Student: The target is the bacterial UPF0303 protein F2534_15315. Its site is a largely hydrophobic patch of helices bordered by loops.

The target sequence is: MSEQHDIDRDLARIDEQLRRLRFDSFDEQAAWELGCDLRQRALDRHAAVTVEVRLNGATVFLHAMTGTSPANADWARRKRNVVELLHQPSYAVGLHAHRDGRSILDVMALPHRDHASHGGSFPIQVHGVGCVGAVTVSGLPQRVDHSLVVEALAARLGIPLGEVALD

The starting minibinder, 77 residues long, is: MFAFIAKVFLDRAETYKRRIREGSDPADAQRKLEEVQGRMAYLVGLYNNDPDDGELSARDRRDHKRYVRQFADAVNS

Predicted starting complex, target first:
Amino acid sequence: MSEQHDIDRDLARIDEQLRRLRFDSFDEQAAWELGCDLRQRALDRHAAVTVEVRLNGATVFLHAMTGTSPANADWARRKRNVVELLHQPSYAVGLHAHRDGRSILDVMALPHRDHASHGGSFPIQVHGVGCVGAVTVSGLPQRVDHSLVVEALAARLGIPLGEVALD
Amino acid sequence: MFAFIAKVFLDRAETYKRRIREGSDPADAQRKLEEVQGRMAYLVGLYNNDPDDGELSARDRRDHKRYVRQFADAVNS
């Protein structure tokens, strides 16, 4: 299976994630619960990550697990900035850039210091409203960071993971 | 690349227009629509001044004209 086919397959699965992973409402309490869920999932995997949840332009959850570094928090910020701008998962943005051979950051004249098109940040979507924030994990390989976020979102929404997971 | 970015902002504009029509927090939706429209105008400017435009195929130039029309329609509707 070609590299292009693998990219297209992941993009198709991400389209399904975007269609299904939508909340009826989302507030600071939901952000706390989501952040804590992600921390626990990382603990269960014996992984150390930084978790961030943004709501309406404010950071409403931030936790750096033991063993992370300031670089993890900076990566989380840069990934979430892409999501807040494009309302697209940072993994999908990076896949489009890889497929087309041209960085979206360059096309949009975005400062690379403040943006990263790497997996691990996902838009928090609310039915009828659109994107209200972003949930971000930093500390694992990018496809794994992305998948951990999807796992937590699916669980919070009661959606069987197999219906939305990457292959 | 430009097609993906264009679709992102066109879809967002349509979402905000729907919220305005339905009365779902229309002041917020109006502010967000204006922000997205500004981004679309900026992107058209970047595309038109892209130093790599000499590499554009006839299809890409046709697609560009379509996006510019779609952005204008999204701004004016």

Tutor: None of these binders has been made or tested, so structures and binding effects alike are predictions.

Student: In the binder's first helix, Arg12 hydrogen-bonds to the target's Leu85 backbone and to His87, which it also rests against. Could R12Q give a tighter hold?

Tutor: Yes, a tighter hold is predicted, and R12Q enters the baseline. Gln12 keeps the backbone bond and the packing, but not the bond to His87. Elsewhere, binder Arg18 bonds to the target's Gly128 backbone and binder Tyr42 meets Met108. A shorter, neutral hydrogen-bond donor may fit this spot more easily.

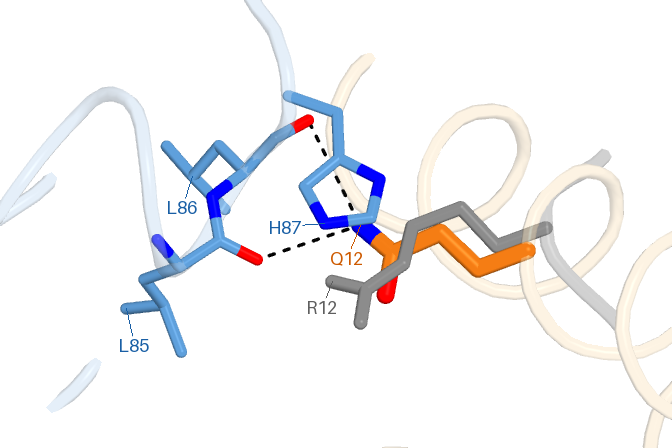
R12Q beside Leu85, Leu86 and His87, with the old side chain gray, the new one orange and target residues blue. Throughout, dashed lines are the polar contacts of just the one model drawn; some don't hold up in repeat predictions, and the text doesn't count them.

Student: Binder Ile5 lies against the target's Ile104, Val107 and Met108, and binder Val8 against Leu86 and Gln88. Does the variant with I5Q and V8R bind more tightly?

Tutor: No, predicted binding is far weaker. No reliable pose emerges, but polar and charged groups plausibly pay a heavy price for shedding water against this hydrophobic patch. Neither edit can be blamed alone.

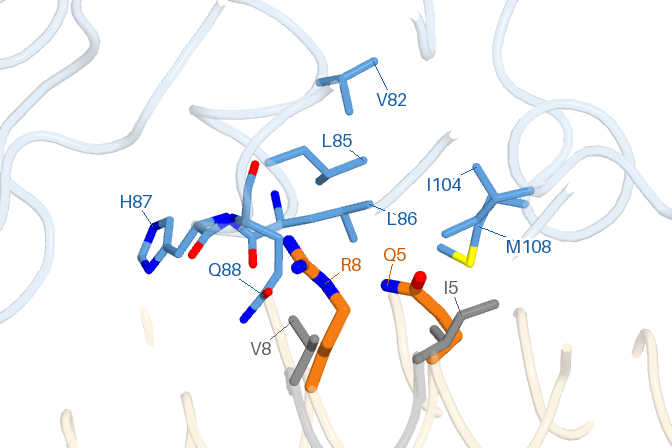
I5Q and V8R laid onto the earlier design's pose, near target Leu86, Gln88, Ile104 and Met108.

Student: Binder Phe9 touches the target's Leu86 and Met108, while Gln12 bonds to the Leu85 backbone. What happens with F9M and Q12D?

Tutor: Binding is expected to deteriorate, and the new contacts are uncertain. Aspartate's side chain cannot donate a hydrogen bond to a backbone carbonyl, and methionine lacks the broad ring, so either could contribute.

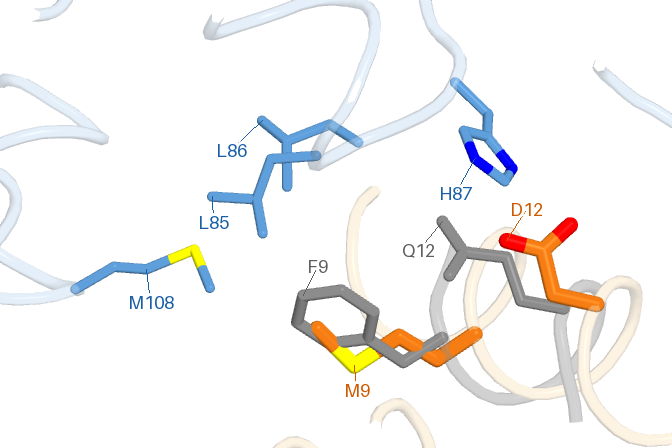
F9M and Q12D beside target Leu85, Leu86, His87 and Met108.

Student: Could Q12T with E55D tighten the hold? Besides Gln12, that changes binder Glu55, a loop residue salt-bridged to the target's Arg102.

Tutor: No, the modelled hold is looser, with no dependable placement for either residue. Both side chains are shorter than before and may fall short of their partners.

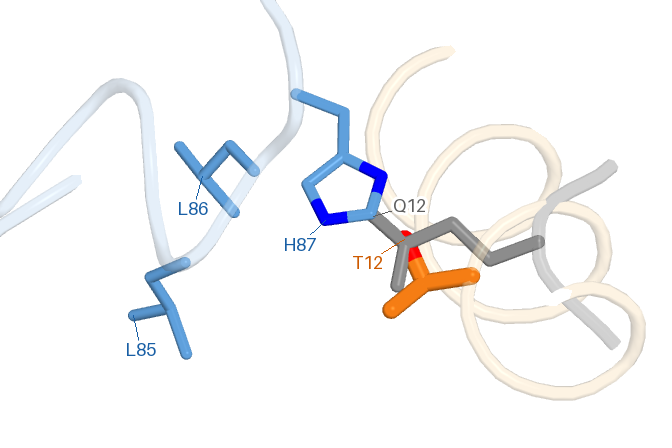
Q12T beside target Leu85, Leu86 and His87.

Student: Ser24, in a binder loop, has no lasting contact with the target. Does the S24I variant bind more tightly than the baseline?

Tutor: Yes, it is predicted to bind far more tightly, so S24I is kept. Ile24 only grazes the target's Gly128 and Val129, but binder Arg18 now settles against Gly128 and binder Arg19 against Val129. Isoleucine may help seat this end of the interface, since its own contact seems too light to explain so large a gain.

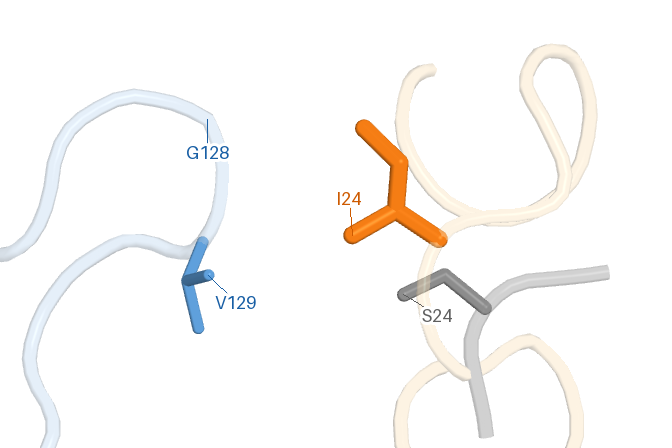
S24I beside target Gly128 and Val129.

Student: At the binder's tip, Met1 nestles among the target's His96, Ala97, Ile104 and Val107, with its backbone bonded to Asp100. What happens with M1W, plus I24H at the loop position just changed?

Tutor: Computed binding deteriorates sharply. Trp1 keeps the backbone bond but packs only against Val107, suggesting the ring is too bulky for methionine's niche. His24 makes no stable contact, and binder Arg18 lets go of target Gly128. The harm could come from either end.

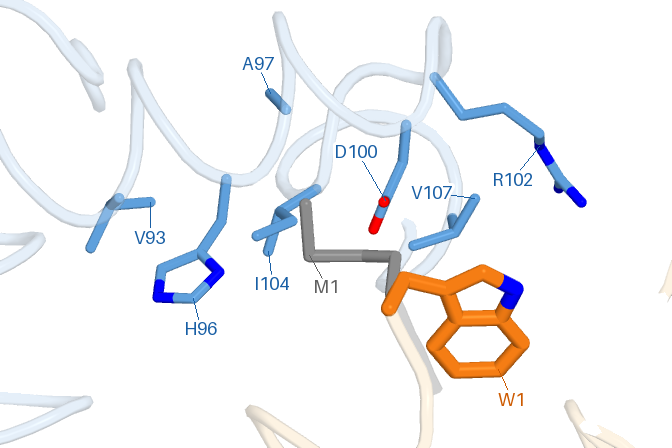
M1W among target His96, Ala97, Asp100, Ile104 and Val107.

Student: Tyr42, in the binder's second helix, lightly brushes the target's Met108 and Ala109. Could Y42F give a tighter hold?

Tutor: No, a looser one is predicted. Phe42 brushes only Met108. Binder Arg59 gains a salt bridge to target Asp100, but binder Phe2 loses Val107 and binder Asp50 loses its bridge to Arg102. The hydroxyl may help position the binder, though its local contacts don't show how.

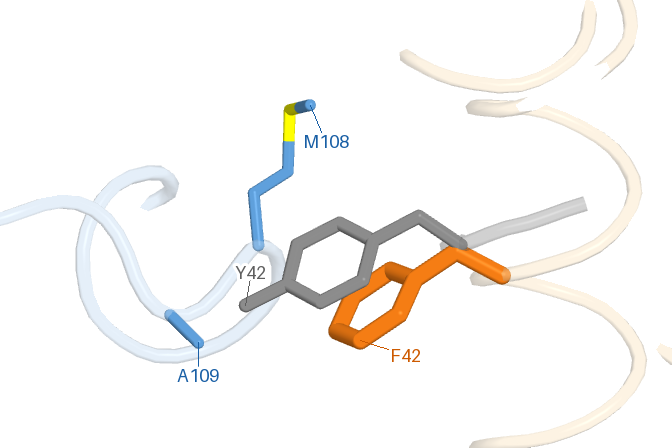
Y42F beside target Met108 and Ala109.

Student: Binder Val8 touches the target's Leu86 and Gln88, and Arg39, in the second helix, leans on target Leu85. Does the variant with V8A and R39H bind more tightly?

Tutor: Yes, modelled binding is tighter, and both edits join the baseline. Ala8 keeps only Leu86, His39 keeps Leu85, and binder Phe9 now reaches Leu85 too. A smaller residue at position 8 may let the helix sit closer, though this variant doesn't separate the edits.

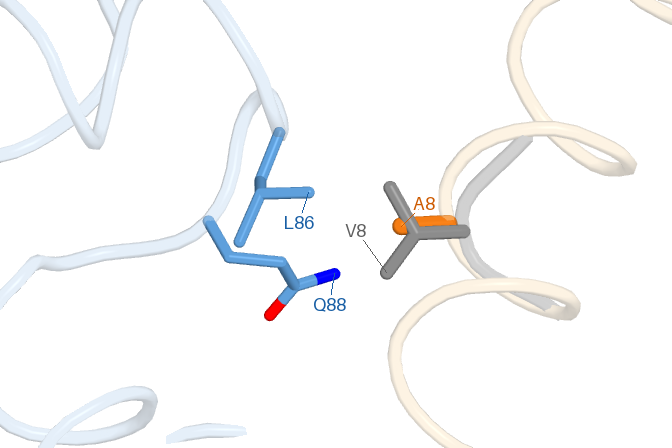
V8A beside target Leu86 and Gln88.

Student: Binder Phe2 rests on target Val107. Gln12 now bonds to the target backbone at Leu85 and Leu86 and touches His87. What happens with F2H and Q12L?

Tutor: Predicted binding deteriorates greatly, and the pose shifts. Leu12 lies against Leu86 and His87 but cannot make the backbone bonds. Binder His2 bonds to target Asp100 and binder Tyr16 to His87, while Met1 loses His96, Ala97 and Asp100. Losing glutamine's anchoring may let the helix slide, although His2 could also pull it aside.

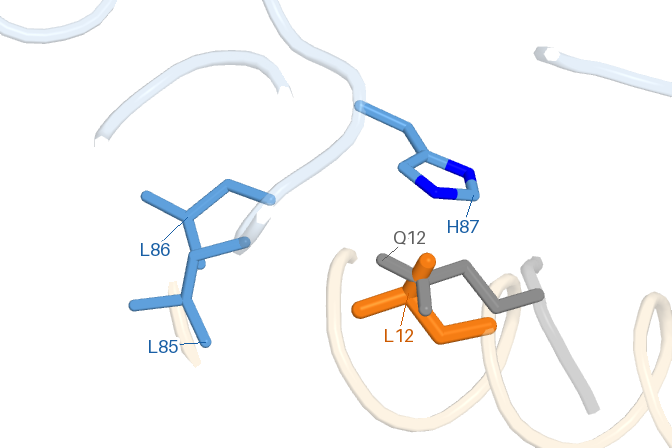
Q12L beside target Leu85, Leu86 and His87.

Student: Could F2Y alone, changing that ring on target Val107, tighten the hold?

Tutor: No, the computed hold stays similar, so Phe2 remains. Tyr2 makes the same contact, and its hydroxyl apparently adds little.

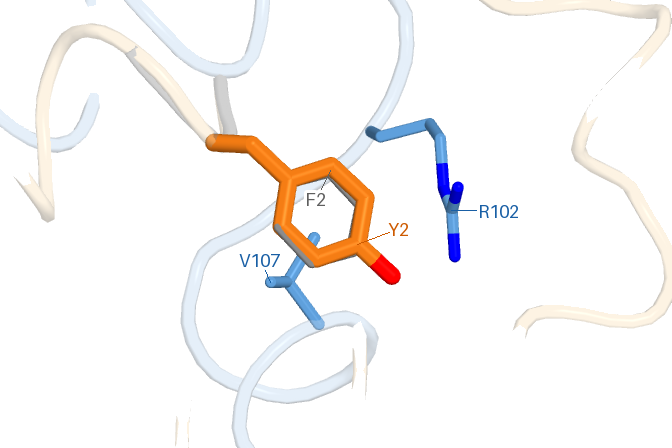
F2Y beside target Arg102 and Val107.

Student: Phe4, in the binder's first helix, fits against the target's Gln88, Val93 and His96. Does the F4H variant bind more tightly?

Tutor: No, binding is predicted to be weaker. His4 retains only His96. The smaller, more polar ring probably covers the surface around Val93 less well.

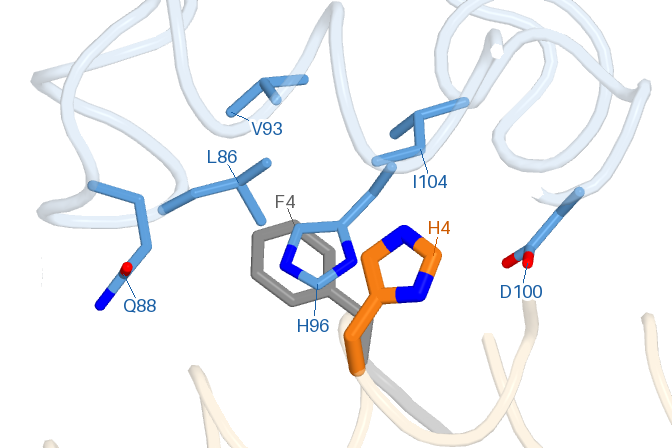
F4H among target Gln88, Val93 and His96.

Student: Leu46, in the binder's second helix, touches target Met108, while its loop residue Asp53 has no regular partner. What happens with L46A and D53V?

Tutor: Binding is expected to improve, and both edits are carried forward. Ala46 skims target Val107, and Val53 skims target Arg102. Binder Met1 and the Asp52 backbone also engage Arg102, although Met1 leaves Val107. Binder Tyr42 trades a bond to the Met108 backbone for packing against Ala109. The benefit may come from the loop settling around Arg102, but neither edit is isolated.

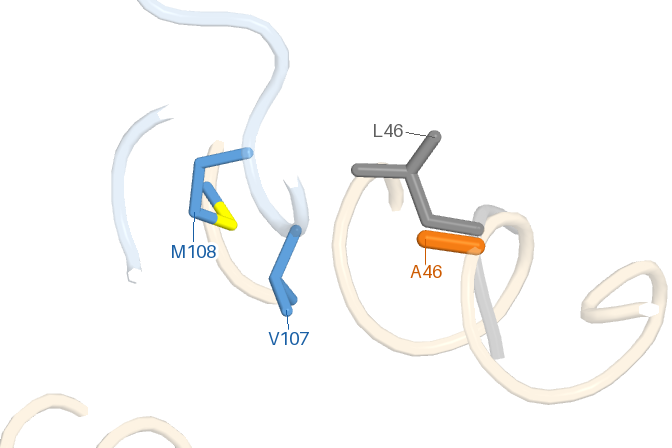
L46A beside target Val107 and Met108.

Student: Binder Met1 now contacts the target's His96, Ala97, Arg102 and Ile104 and bonds to Asp100. Tyr16, in the first helix, just reaches target His87. Could M1I with Y16H give a tighter hold?

Tutor: No, the predicted hold is far looser. Ile1 keeps methionine's partners, while His16 has no consistent contact. Binder Ala8 loses Leu86, and Asp52 loses its bond to Arg102. These modest changes don't fully explain so large a drop.

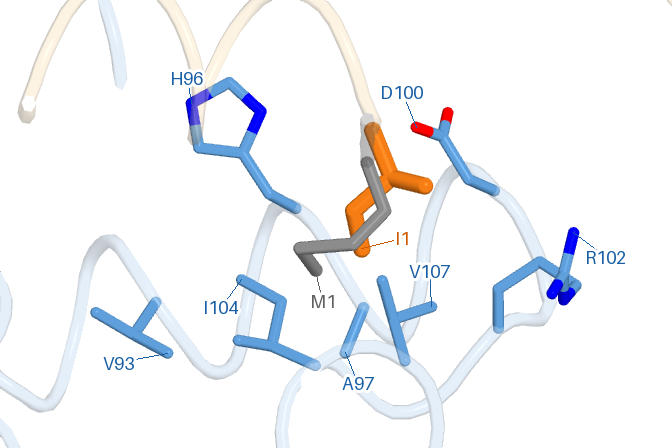
M1I among target His96, Ala97, Asp100, Arg102 and Ile104.

Student: Binder Phe2 sits on target Val107, and binder Asp52 bonds through its backbone to target Arg102. Does the variant with F2Y and D52Y bind more tightly?

Tutor: No, modelled binding is essentially unchanged, and the baseline stands. Both contacts persist, and binder Leu56 also meets Arg102. A bond made by the backbone can presumably tolerate a different side chain.

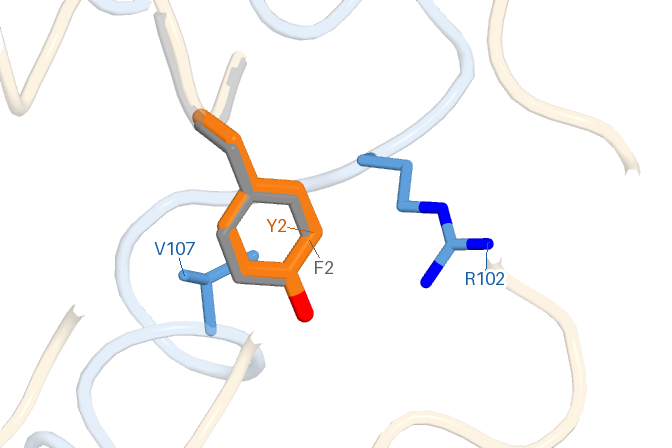
F2Y, from the variant with D52Y, beside target Arg102 and Val107.

Student: What happens when F2Y comes with A41R? Ala41, in the binder's second helix, makes no sustained target contact.

Tutor: Predicted binding stays level, so neither is kept. Tyr2 stays on target Val107, and binder Leu56 again meets Arg102. Arg41 finds no partner, which likely explains why its charge matters little.

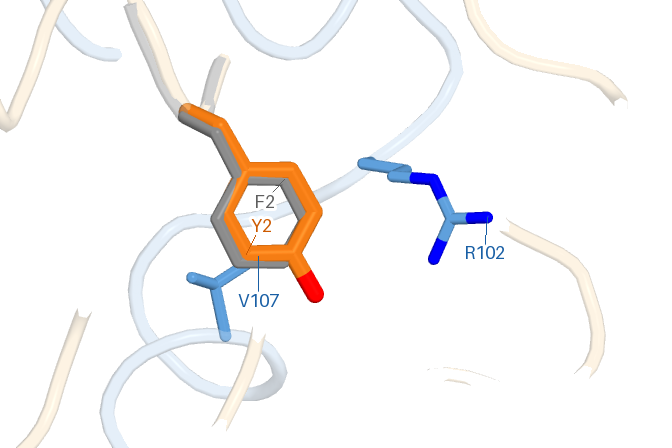
F2Y, from the variant with A41R, beside target Arg102 and Val107.

Student: Binder His39 lies against target Leu85. Could H39N tighten the hold?

Tutor: No, the computed hold stays similar, and His39 remains. Asn39 only grazes the target's Leu85 and Met108, suggesting that close packing here contributes little.

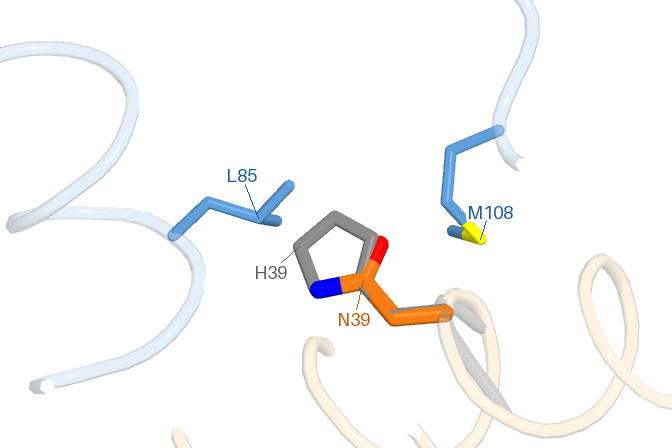
H39N beside target Leu85 and Met108.

Student: Arg18, in the binder's first helix, touches target Gly128 and bonds to its backbone. Binder loop residue Asp50 forms a salt bridge with target Arg102. Does the variant with R18T and D50I bind more tightly?

Tutor: No, predicted binding is much weaker. Thr18 loses touch with the target, and Ile50 merely brushes Arg102. Binder Asp52 also loses its bond to Arg102, and Tyr42 leaves Ala109. Threonine probably lacks the reach, and isoleucine cannot pair with a charge, but their shares of the loss are unknown.

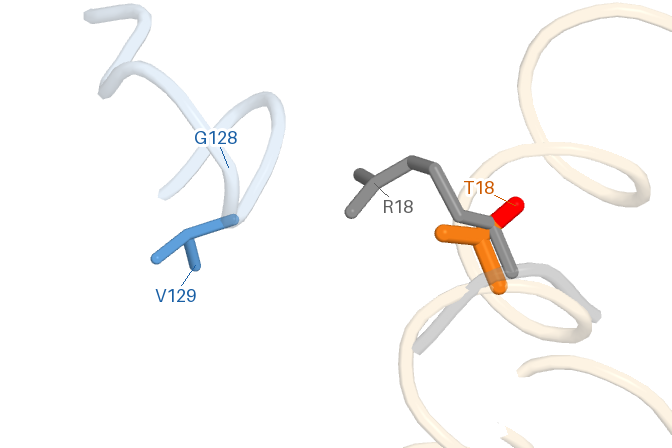
R18T beside target Gly128 and Val129.

Student: What happens with H39R, which replaces the histidine on target Leu85 with the starting arginine?

Tutor: Binding is expected to stay level, so the baseline is unchanged. Arg39 still contacts Leu85. Binder Met1 gains target Ser103 and Val107, while Phe9 loses Leu85 and Tyr42 loses Ala109. This tolerance suggests that V8A supplied the earlier gain when paired with R39H.

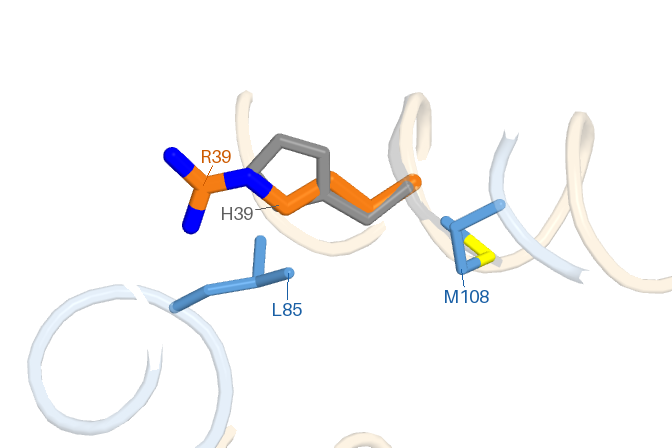
H39R beside target Leu85 and Met108.

Student: Which design is best overall?

Tutor: The one carrying V8A, R12Q, S24I, R39H, L46A and D53V. It is predicted to bind far better than the start, and its interface is modelled with confidence.

Its sequence is: MFAFIAKAFLDQAETYKRRIREGIDPADAQRKLEEVQGHMAYLVGAYNNDPDVGELSARDRRDHKRYVRQFADAVNS

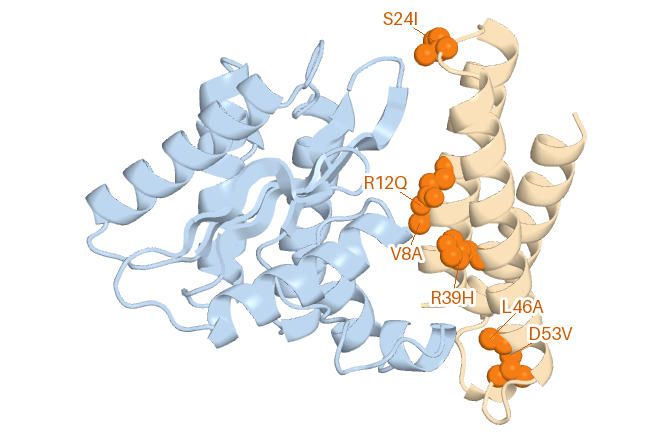
The whole final complex, with the target pale blue, the binder pale orange and side chains that differ from the start as orange spheres.

Student: What does this target want from a binder?

Tutor: The predictions favor a hydrophobic face along the binder's first helix. Met1 and Phe4 cover the area around target His96, while Ile5 and Phe9 span the target's Ile104, Met108 and Leu86. Position 2 accepts phenylalanine or tyrosine, and a small alanine appears to suit position 8.

Around that face, they favor glutamine at binder position 12 for bonding to the target's Leu85 and Leu86 backbone, isoleucine at 24 near Val129, tyrosine at 42, and Ala46 together with Val53. Binder Arg18, reaching target Gly128, and binder Asp50, pairing with target Arg102, look worth keeping, though they are only changed together. Binder positions 39, 41 and 52 tolerate the substitutions tried.

The predictions argue against histidine at 4 and against removing the hydroxyl at 42. With less certainty, because those edits come in pairs, they also disfavor polar or charged residues at 5 and 8, a bulky or branched replacement for Met1, and side chains at 12 that cannot reach the target backbone and donate a hydrogen bond.